# Editing a minibinder against an Erythrobacteraceae response regulator

The target is a two-component response regulator from Erythrobacteraceae, or possibly one domain of it.

Target sequence: MKRIMVVDDEALVLFDLVMTVEDLGYEVFCDSISVPDALECLGDDCPDAALLDIDVGGTLVWPLARVLKERGCPIAFVSANGAHQELKGEFADAGFIDKPASSDQIGMTLERLLGTAQVEPQAIAARA

Starting binder: PNEEEKEEIRRLLDRLLRYFAETGSEEKQYYARRFAAMVANASDAQIAKALRILRRAAEQYLN

Predicted starting complex, target first:
């Protein structure tokens, strides 16, 4: 079973991400409300993917994101603000989901990060 | 059984939804409504997790 790390300091957002990840059939690994707690829980482990808020209670997520990237863990950021310079450089290859994140956005992003994804045909048809 | 947990969830969520409606936060209303929908079909283990998280949300917004 794929293990997904989830970090967000807003409790309702964290719950939404955790439950969505579990309902999609993944395991939640280290659901945390702070960067220090996430780093402690992560230890020397490497989850299969991570969904990370960028501003976590006044602390930017970059130290955690760098550790995950170094370990080869694919990352998607879930944030209300995509204007961070790190998203254009150091984390340009990371996924990004605007808050509020729908279950469909989370599902498609995780499928892409885990290398199992195809785009849902219904979404394409609705555009026509 | 977890009926006390379900009752507390209902009370806290009701308070949060009223708070978010009064403050006009569409984003938080969206997340609160999703919380309610997910809890409606949750397993016993998910109910316990939901209550811990909802208590934290109440601390963040209702204090």
């Amino acid at each position: 079973m794929k293990r997904i790390m989830v970090v967000d300091d807003e409790a309702l957002v964290l719950f939404d991400l955790v439950m969505t990840v579990e309902d999609l059939g993944y395991e939640v690994f280290c659901d945390s409300i702070s960067v220090p707690d996430a780093l402690e829980c992560l230890g020397d482990d490497c989850p299969d993917a991570a969904l990370l808020d960028i501003d976590v209670g006044g602390t930017l997520v970059w130290p955690l994101a760098r550790v995950l990237k170094e370990r080869g863990c694919p990352i998607a950021f879930v944030s209300a603000n995509g204007a961070h310079q790190e998203l254009k450089g150091e984390f340009a290859d990371a996924g990004f989901i605007d808050k509020p994140a729908s279950s469909d956005q989370i599902g498609m992003t995780l499928e892409r990060l885990l290398g199992t994804a195809q785009v849902e045909p219904q979404a394409i048809a609705a555009r026509a | 059984p977890n009926e006390e947990e379900k009752e507390e969830i209902r009370r806290l969520l009701d308070r949060l939804l009223r708070y978010f409606a009064e403050t006009g936060s569409e984003e938080k209303q969206y997340y609160a409504r999703r919380f309610a929908a997910m809890v409606a079909n949750a397993s016993d283990a998910q109910i316990a997790k939901a209550l811990r998280i909802l208590r934290r949300a109440a601390e963040q917004y209702l204090n």

The starting design has 63 residues and lies against the target mainly through its second and third helices. Binder F35, M38, V39, A50 and I53 gather around target F15, while binder F20, F35 and A57 meet target L12. Binder R34 and K49 form salt bridges with target D16 and E22, and binder E27 sits near the like-charged target E10.

Every structure here is predicted, and every effect is computed from the modelled interface rather than measured.

## E to S at position 27, A to R at 45, K to R at 49, A to G at 50

Together these edits are predicted to be harmless, and the start remains the working design. S27 removes the like-charge pairing with target E10. R49 keeps the bridge to target E22 and also lies against V18 and V28, but R45 finds no lasting partner and G50 nearly loses target F15. Gains and losses may cancel.

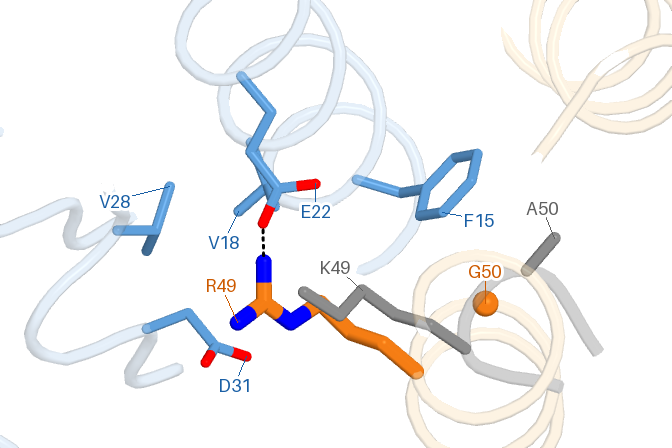
K to R at position 49 and A to G at 50 near target F15, V18, E22 and V28, with old side chains gray, new ones orange and the target blue. Only one of the repeated predictions is pictured each time, with dashes for its possible hydrogen bonds; the text counts only contacts that most of the models share.

## M to H at position 38, R to I at 56

This pair comes out far ahead in the prediction and becomes the working design. Like methionine, H38 rests on target F15 and M19, but its ring also hydrogen-bonds to D16, plausibly suiting a spot where nonpolar and acidic surfaces meet. I56 keeps the contacts with target A11 and I33, and binder R52 gains a bridge to target D31. Neither edit can be credited alone.

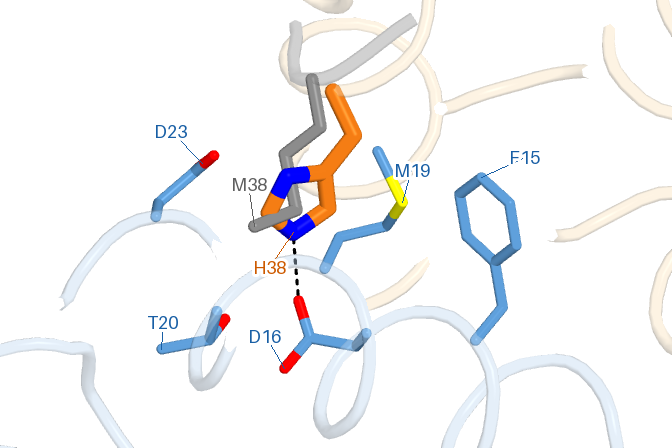
M to H at position 38, with target F15, D16 and M19.

## K to W at position 28, F to Y at 35, K to M at 49, A to L at 50

The result is a predicted loss, so the edits are dropped. Uncharged M49 gives up the bridge to target E22, Y35 leaves target L12, and W28 holds no contact. L50 reaches target V18 and M19, but the binder shifts, perhaps to accommodate the added bulk.

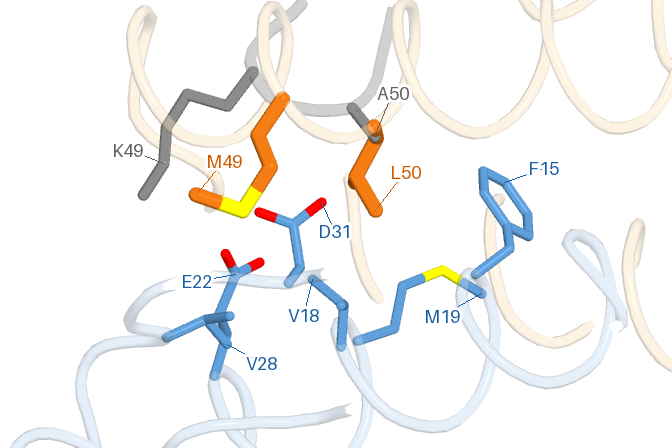
A to L at position 50 and K to M at 49, with target F15, V18, M19 and E22.

## R to E at position 18, E to R at 27, F to A at 35, K to R at 49

These edits are computed to be favorable and enter the working design. R27 turns the like-charge pairing with target E10 into a salt bridge. R49 bridges target E22 and D31 and hydrogen-bonds to the backbone of V28, though it brought no net gain in its earlier combination. Small A35 still touches target F15, and E18 stays off the interface. Better charge matching is a likely contributor.

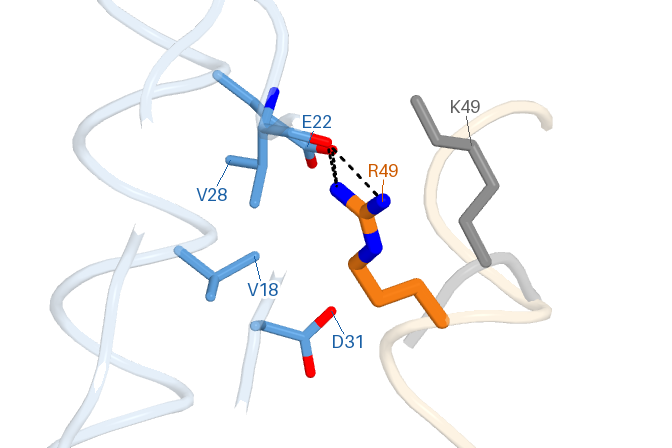
K to R at position 49, with target V18, E22, V28 and D31.

## P to S at position 1, K to L at 28, A to R at 45, I to L at 53

A predicted gain follows, and this becomes the working design. R45 now bridges target E22, which it did not do earlier. L53 keeps target F15, trading A11 and V18 for L14. L28 only grazes the target and S1 stays clear, while binder Y61 gains a hydrogen bond to target E10. The added polar contacts may explain the result.

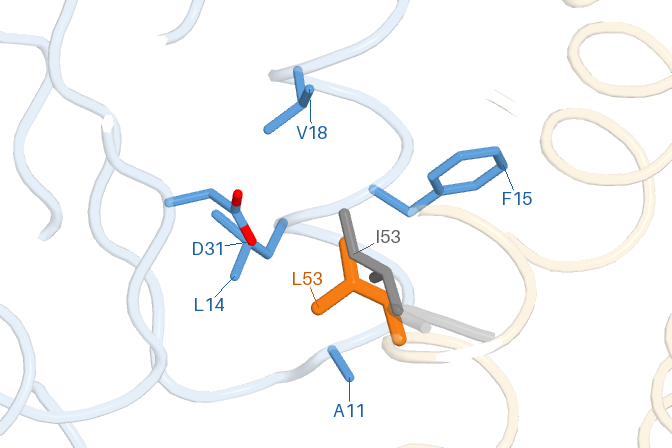
I to L at position 53, with target A11, L14, F15 and V18.

## F to H at position 20, Q to D at 60

The design falls far behind in the prediction and is set aside. H20 loses the nonpolar contact with target L12. D60, shorter and lacking glutamine's hydrogen-bond donor, no longer holds the backbone of target D9 and A11. Its negative charge may also suit this acidic loop poorly.

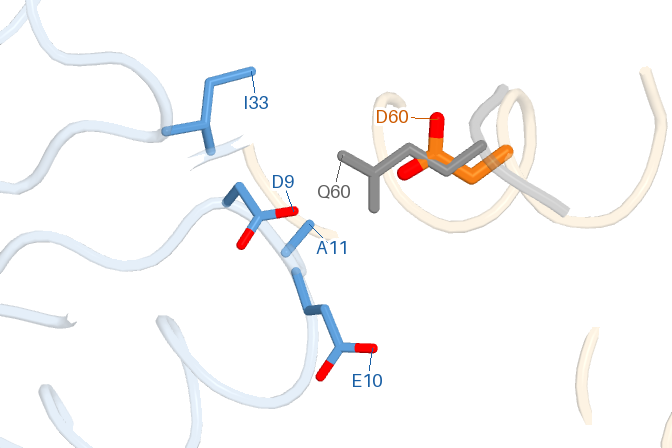
Q to D at position 60, with target D9, E10 and A11.

## F to H at position 20, R to H at 27

This combination is predicted to be harmful and is not kept. H20 again leaves target L12, and H27 replaces the salt bridge to target E10 with a hydrogen bond. Both designs with H20 fall behind, suggesting that phenylalanine matters, although neither isolates it.

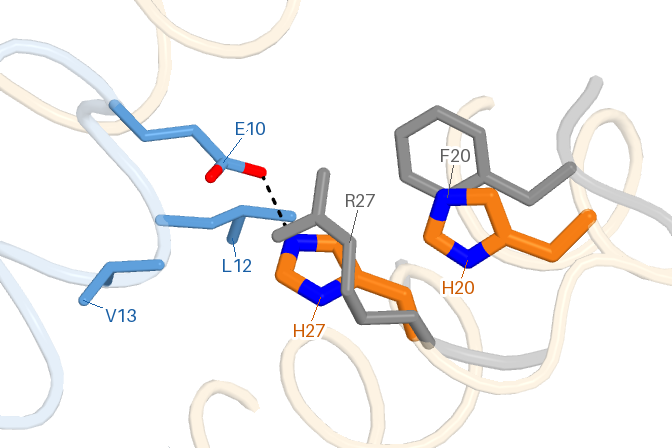
R to H at position 27 and F to H at 20, with target E10, L12 and V13.

## R to Y at position 27, R to T at 45

The prediction comes out about level, leaving the working design unchanged. The salt bridges at both positions disappear, but Y27 hydrogen-bonds to target E10 and lies against K99 and P100. Binder Y30 and Y31 also regain target P100, so new packing may offset the lost charges.

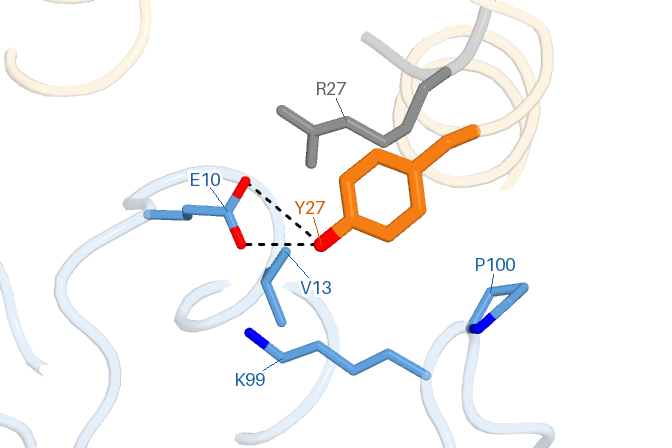
R to Y at position 27, with target E10, K99 and P100.

## R to L at position 45, R to E at 52, L to F at 53, A to G at 57

These edits are computed to be unfavorable and are discarded. L45 and E52 forfeit the bridges to target E22 and D31, and G57 lacks the methyl group that met target L12. F53 adds contact with target V18, apparently too little to compensate.

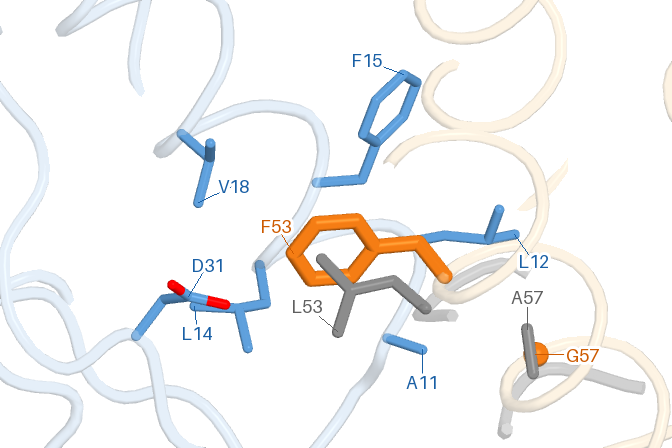
L to F at position 53 and A to G at 57, with target L12, L14, F15 and V18.

## R to S at position 27, Y to Q at 31, A to G at 50, L to A at 54

The working design stays, as this one comes out behind in the prediction. S27 loses target E10, and Q31 loses target D16. G50 and A54 only brush target F15, which binder H38 and V39 also release. Thinner packing around that ring probably contributes.

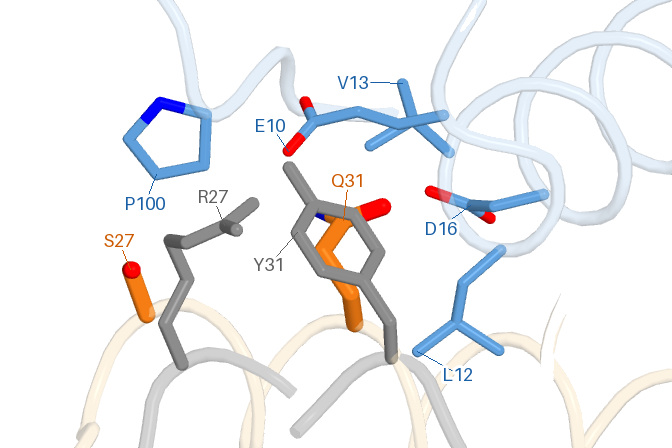
Y to Q at position 31 and R to S at 27, with target E10, L12, V13 and D16.

## Y to D at position 31, A to G at 57

The pair gives a predicted loss and is dropped. D31 on the binder keeps target L12 but loses V13 and D16, and puts a negative charge near E10. G57 comes away from target L12. Both repulsion and reduced packing could be responsible.

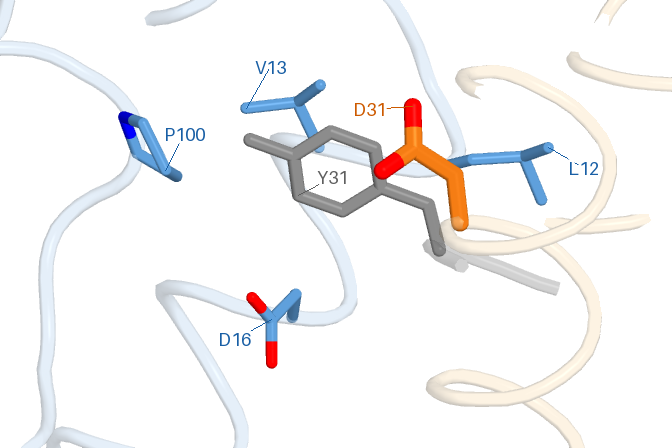
Y to D at position 31, with target L12, V13 and D16.

## R to G at position 27, A to I at 32, R to Y at 34, Q to L at 46

This set is predicted to be very harmful and is not retained. G27 and Y34 lose the bridges to target E10 and D16, and L46 cannot hydrogen-bond to target E22. Binder H38 and R49 also lose their bonds to target D16 and E22. I32 settles against target L12, which seems a poor exchange for so much polar contact.

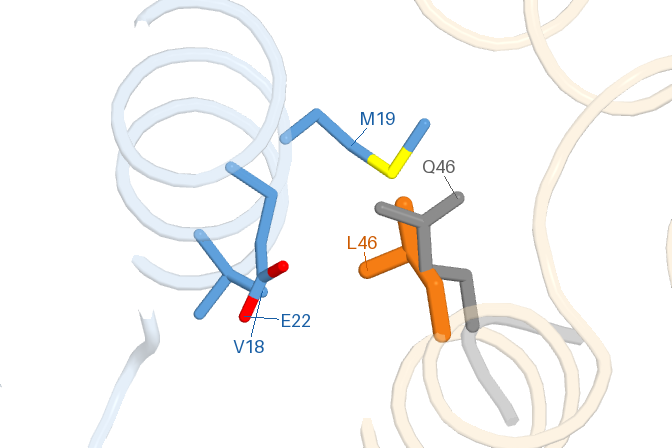
Q to L at position 46, with target V18, M19 and E22.

## R to G at position 34, Q to M at 46

The design comes out behind in the prediction and is left aside. G34 has no side chain to pair with target D16, and glycine can also destabilize a helix. M46 keeps target M19 but loses the hydrogen bond to E22. As before, contact with these acids without polar pairing appears insufficient.

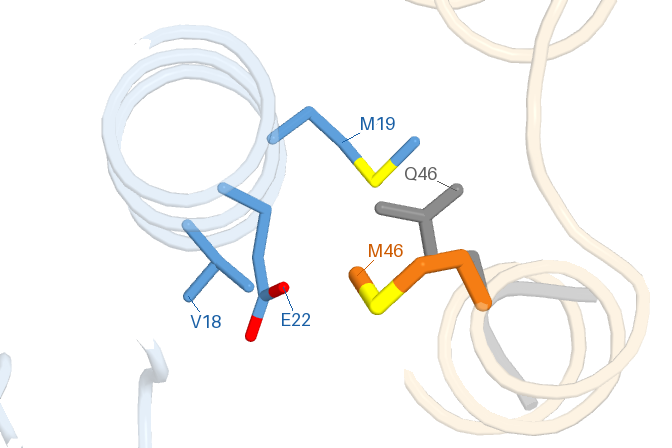
Q to M at position 46, with target V18, M19 and E22.

## L to K at position 28, Y to W at 31, A to L at 35, H to F at 38

A large predicted loss rules these edits out. F38 covers target F15 and M19 but cannot hydrogen-bond to D16. W31 moves onto target F15 and M19, while L35 and K28 hold no contact. Binder F20 and R27 lose target L12 and E10, suggesting that larger side chains disturb the fit.

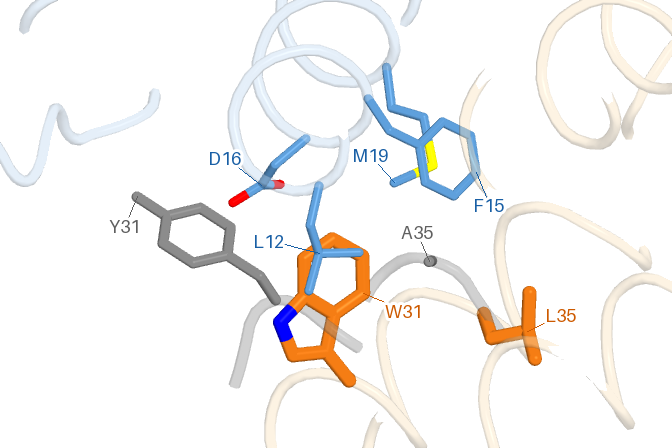
Y to W at position 31 and A to L at 35, with target L12, F15, D16 and M19 and the old binder laid onto the new pose.

## R to M at position 27, H to R at 38, Q to E at 46, I to Q at 56

This design is computed to be strongly unfavorable and is dropped. R38 bridges target D16 and D23 but leaves F15. E46 brings negative charge near target E22 and D23, M27 loses target E10, and Q56 only skims target A11. New salt bridges evidently do not guarantee a predicted gain.

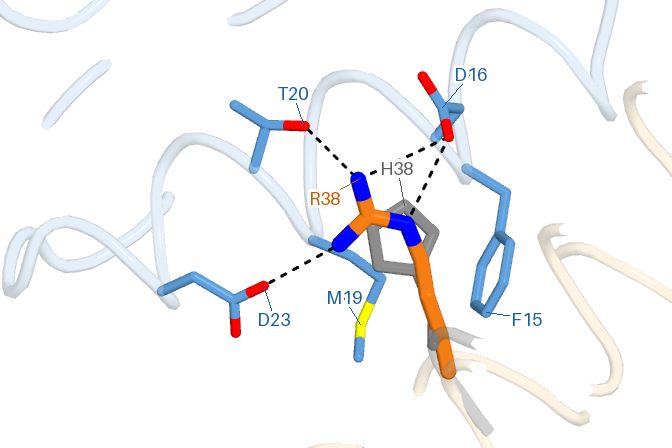
H to R at position 38, with target F15, D16, M19, T20 and D23.

## S to M at position 1, L to K at 28, H to M at 38, L to F at 53

These edits land far behind in the prediction and are not kept. Restored M38 touches target F15, D16 and M19 without the hydrogen bond, and binder R45 loses target E22. K28 bridges target E10, F53 adds target V18, and M1 stays clear. The result fits a preference for histidine at 38 without isolating it.

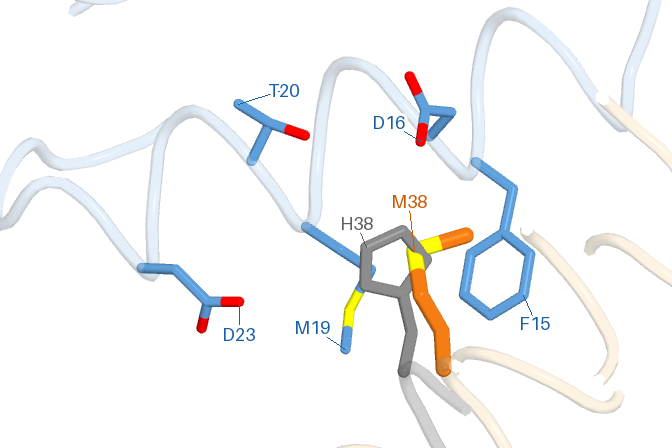
H to M at position 38, with target F15, D16 and M19.

## What this target wants from a binder

The best design is the one completed by S1, L28, R45 and L53, which also carries E18, R27, A35, H38, R49 and I56. It is predicted to be far ahead of the start, with a confidently modelled interface.

Final binder: SNEEEKEEIRRLLDRLLEYFAETGSERLQYYARRAAAHVANASDRQIARALRLLRIAAEQYLN

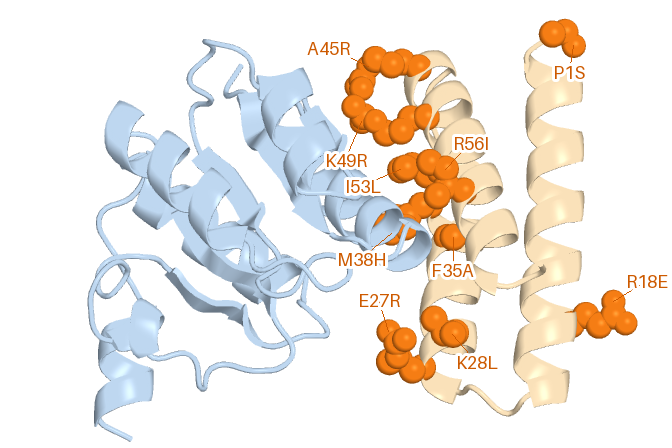
The final complex, with the target pale blue, the binder pale orange and side chains that differ from the start as orange spheres.

Since edits always come in groups, each preference is an inference. The predictions favor close nonpolar cover of target A11, L12, L14 and F15, supplied by binder F20, Y31, A35, V39, A50, L53, I56 and A57. At binder position 38 they favor histidine, which both rests on target F15 and hydrogen-bonds to D16.

Around that patch, they favor positive charges and hydrogen-bond donors. Binder R27 pairs with target E10, R34 with D16, R45, Q46 and R49 with E22, and R49 and R52 with D31, while binder Q60 holds the target backbone at D9 and A11. Tyrosine at 27 with threonine at 45 does about as well.

The predictions disfavor designs with acids at binder positions 31, 46, 52 or 60, added bulk at 35, 50 or 53, histidine at 20, glycine at 57, or side chains at 34, 38 and 46 that give up their bonds to the target's acids.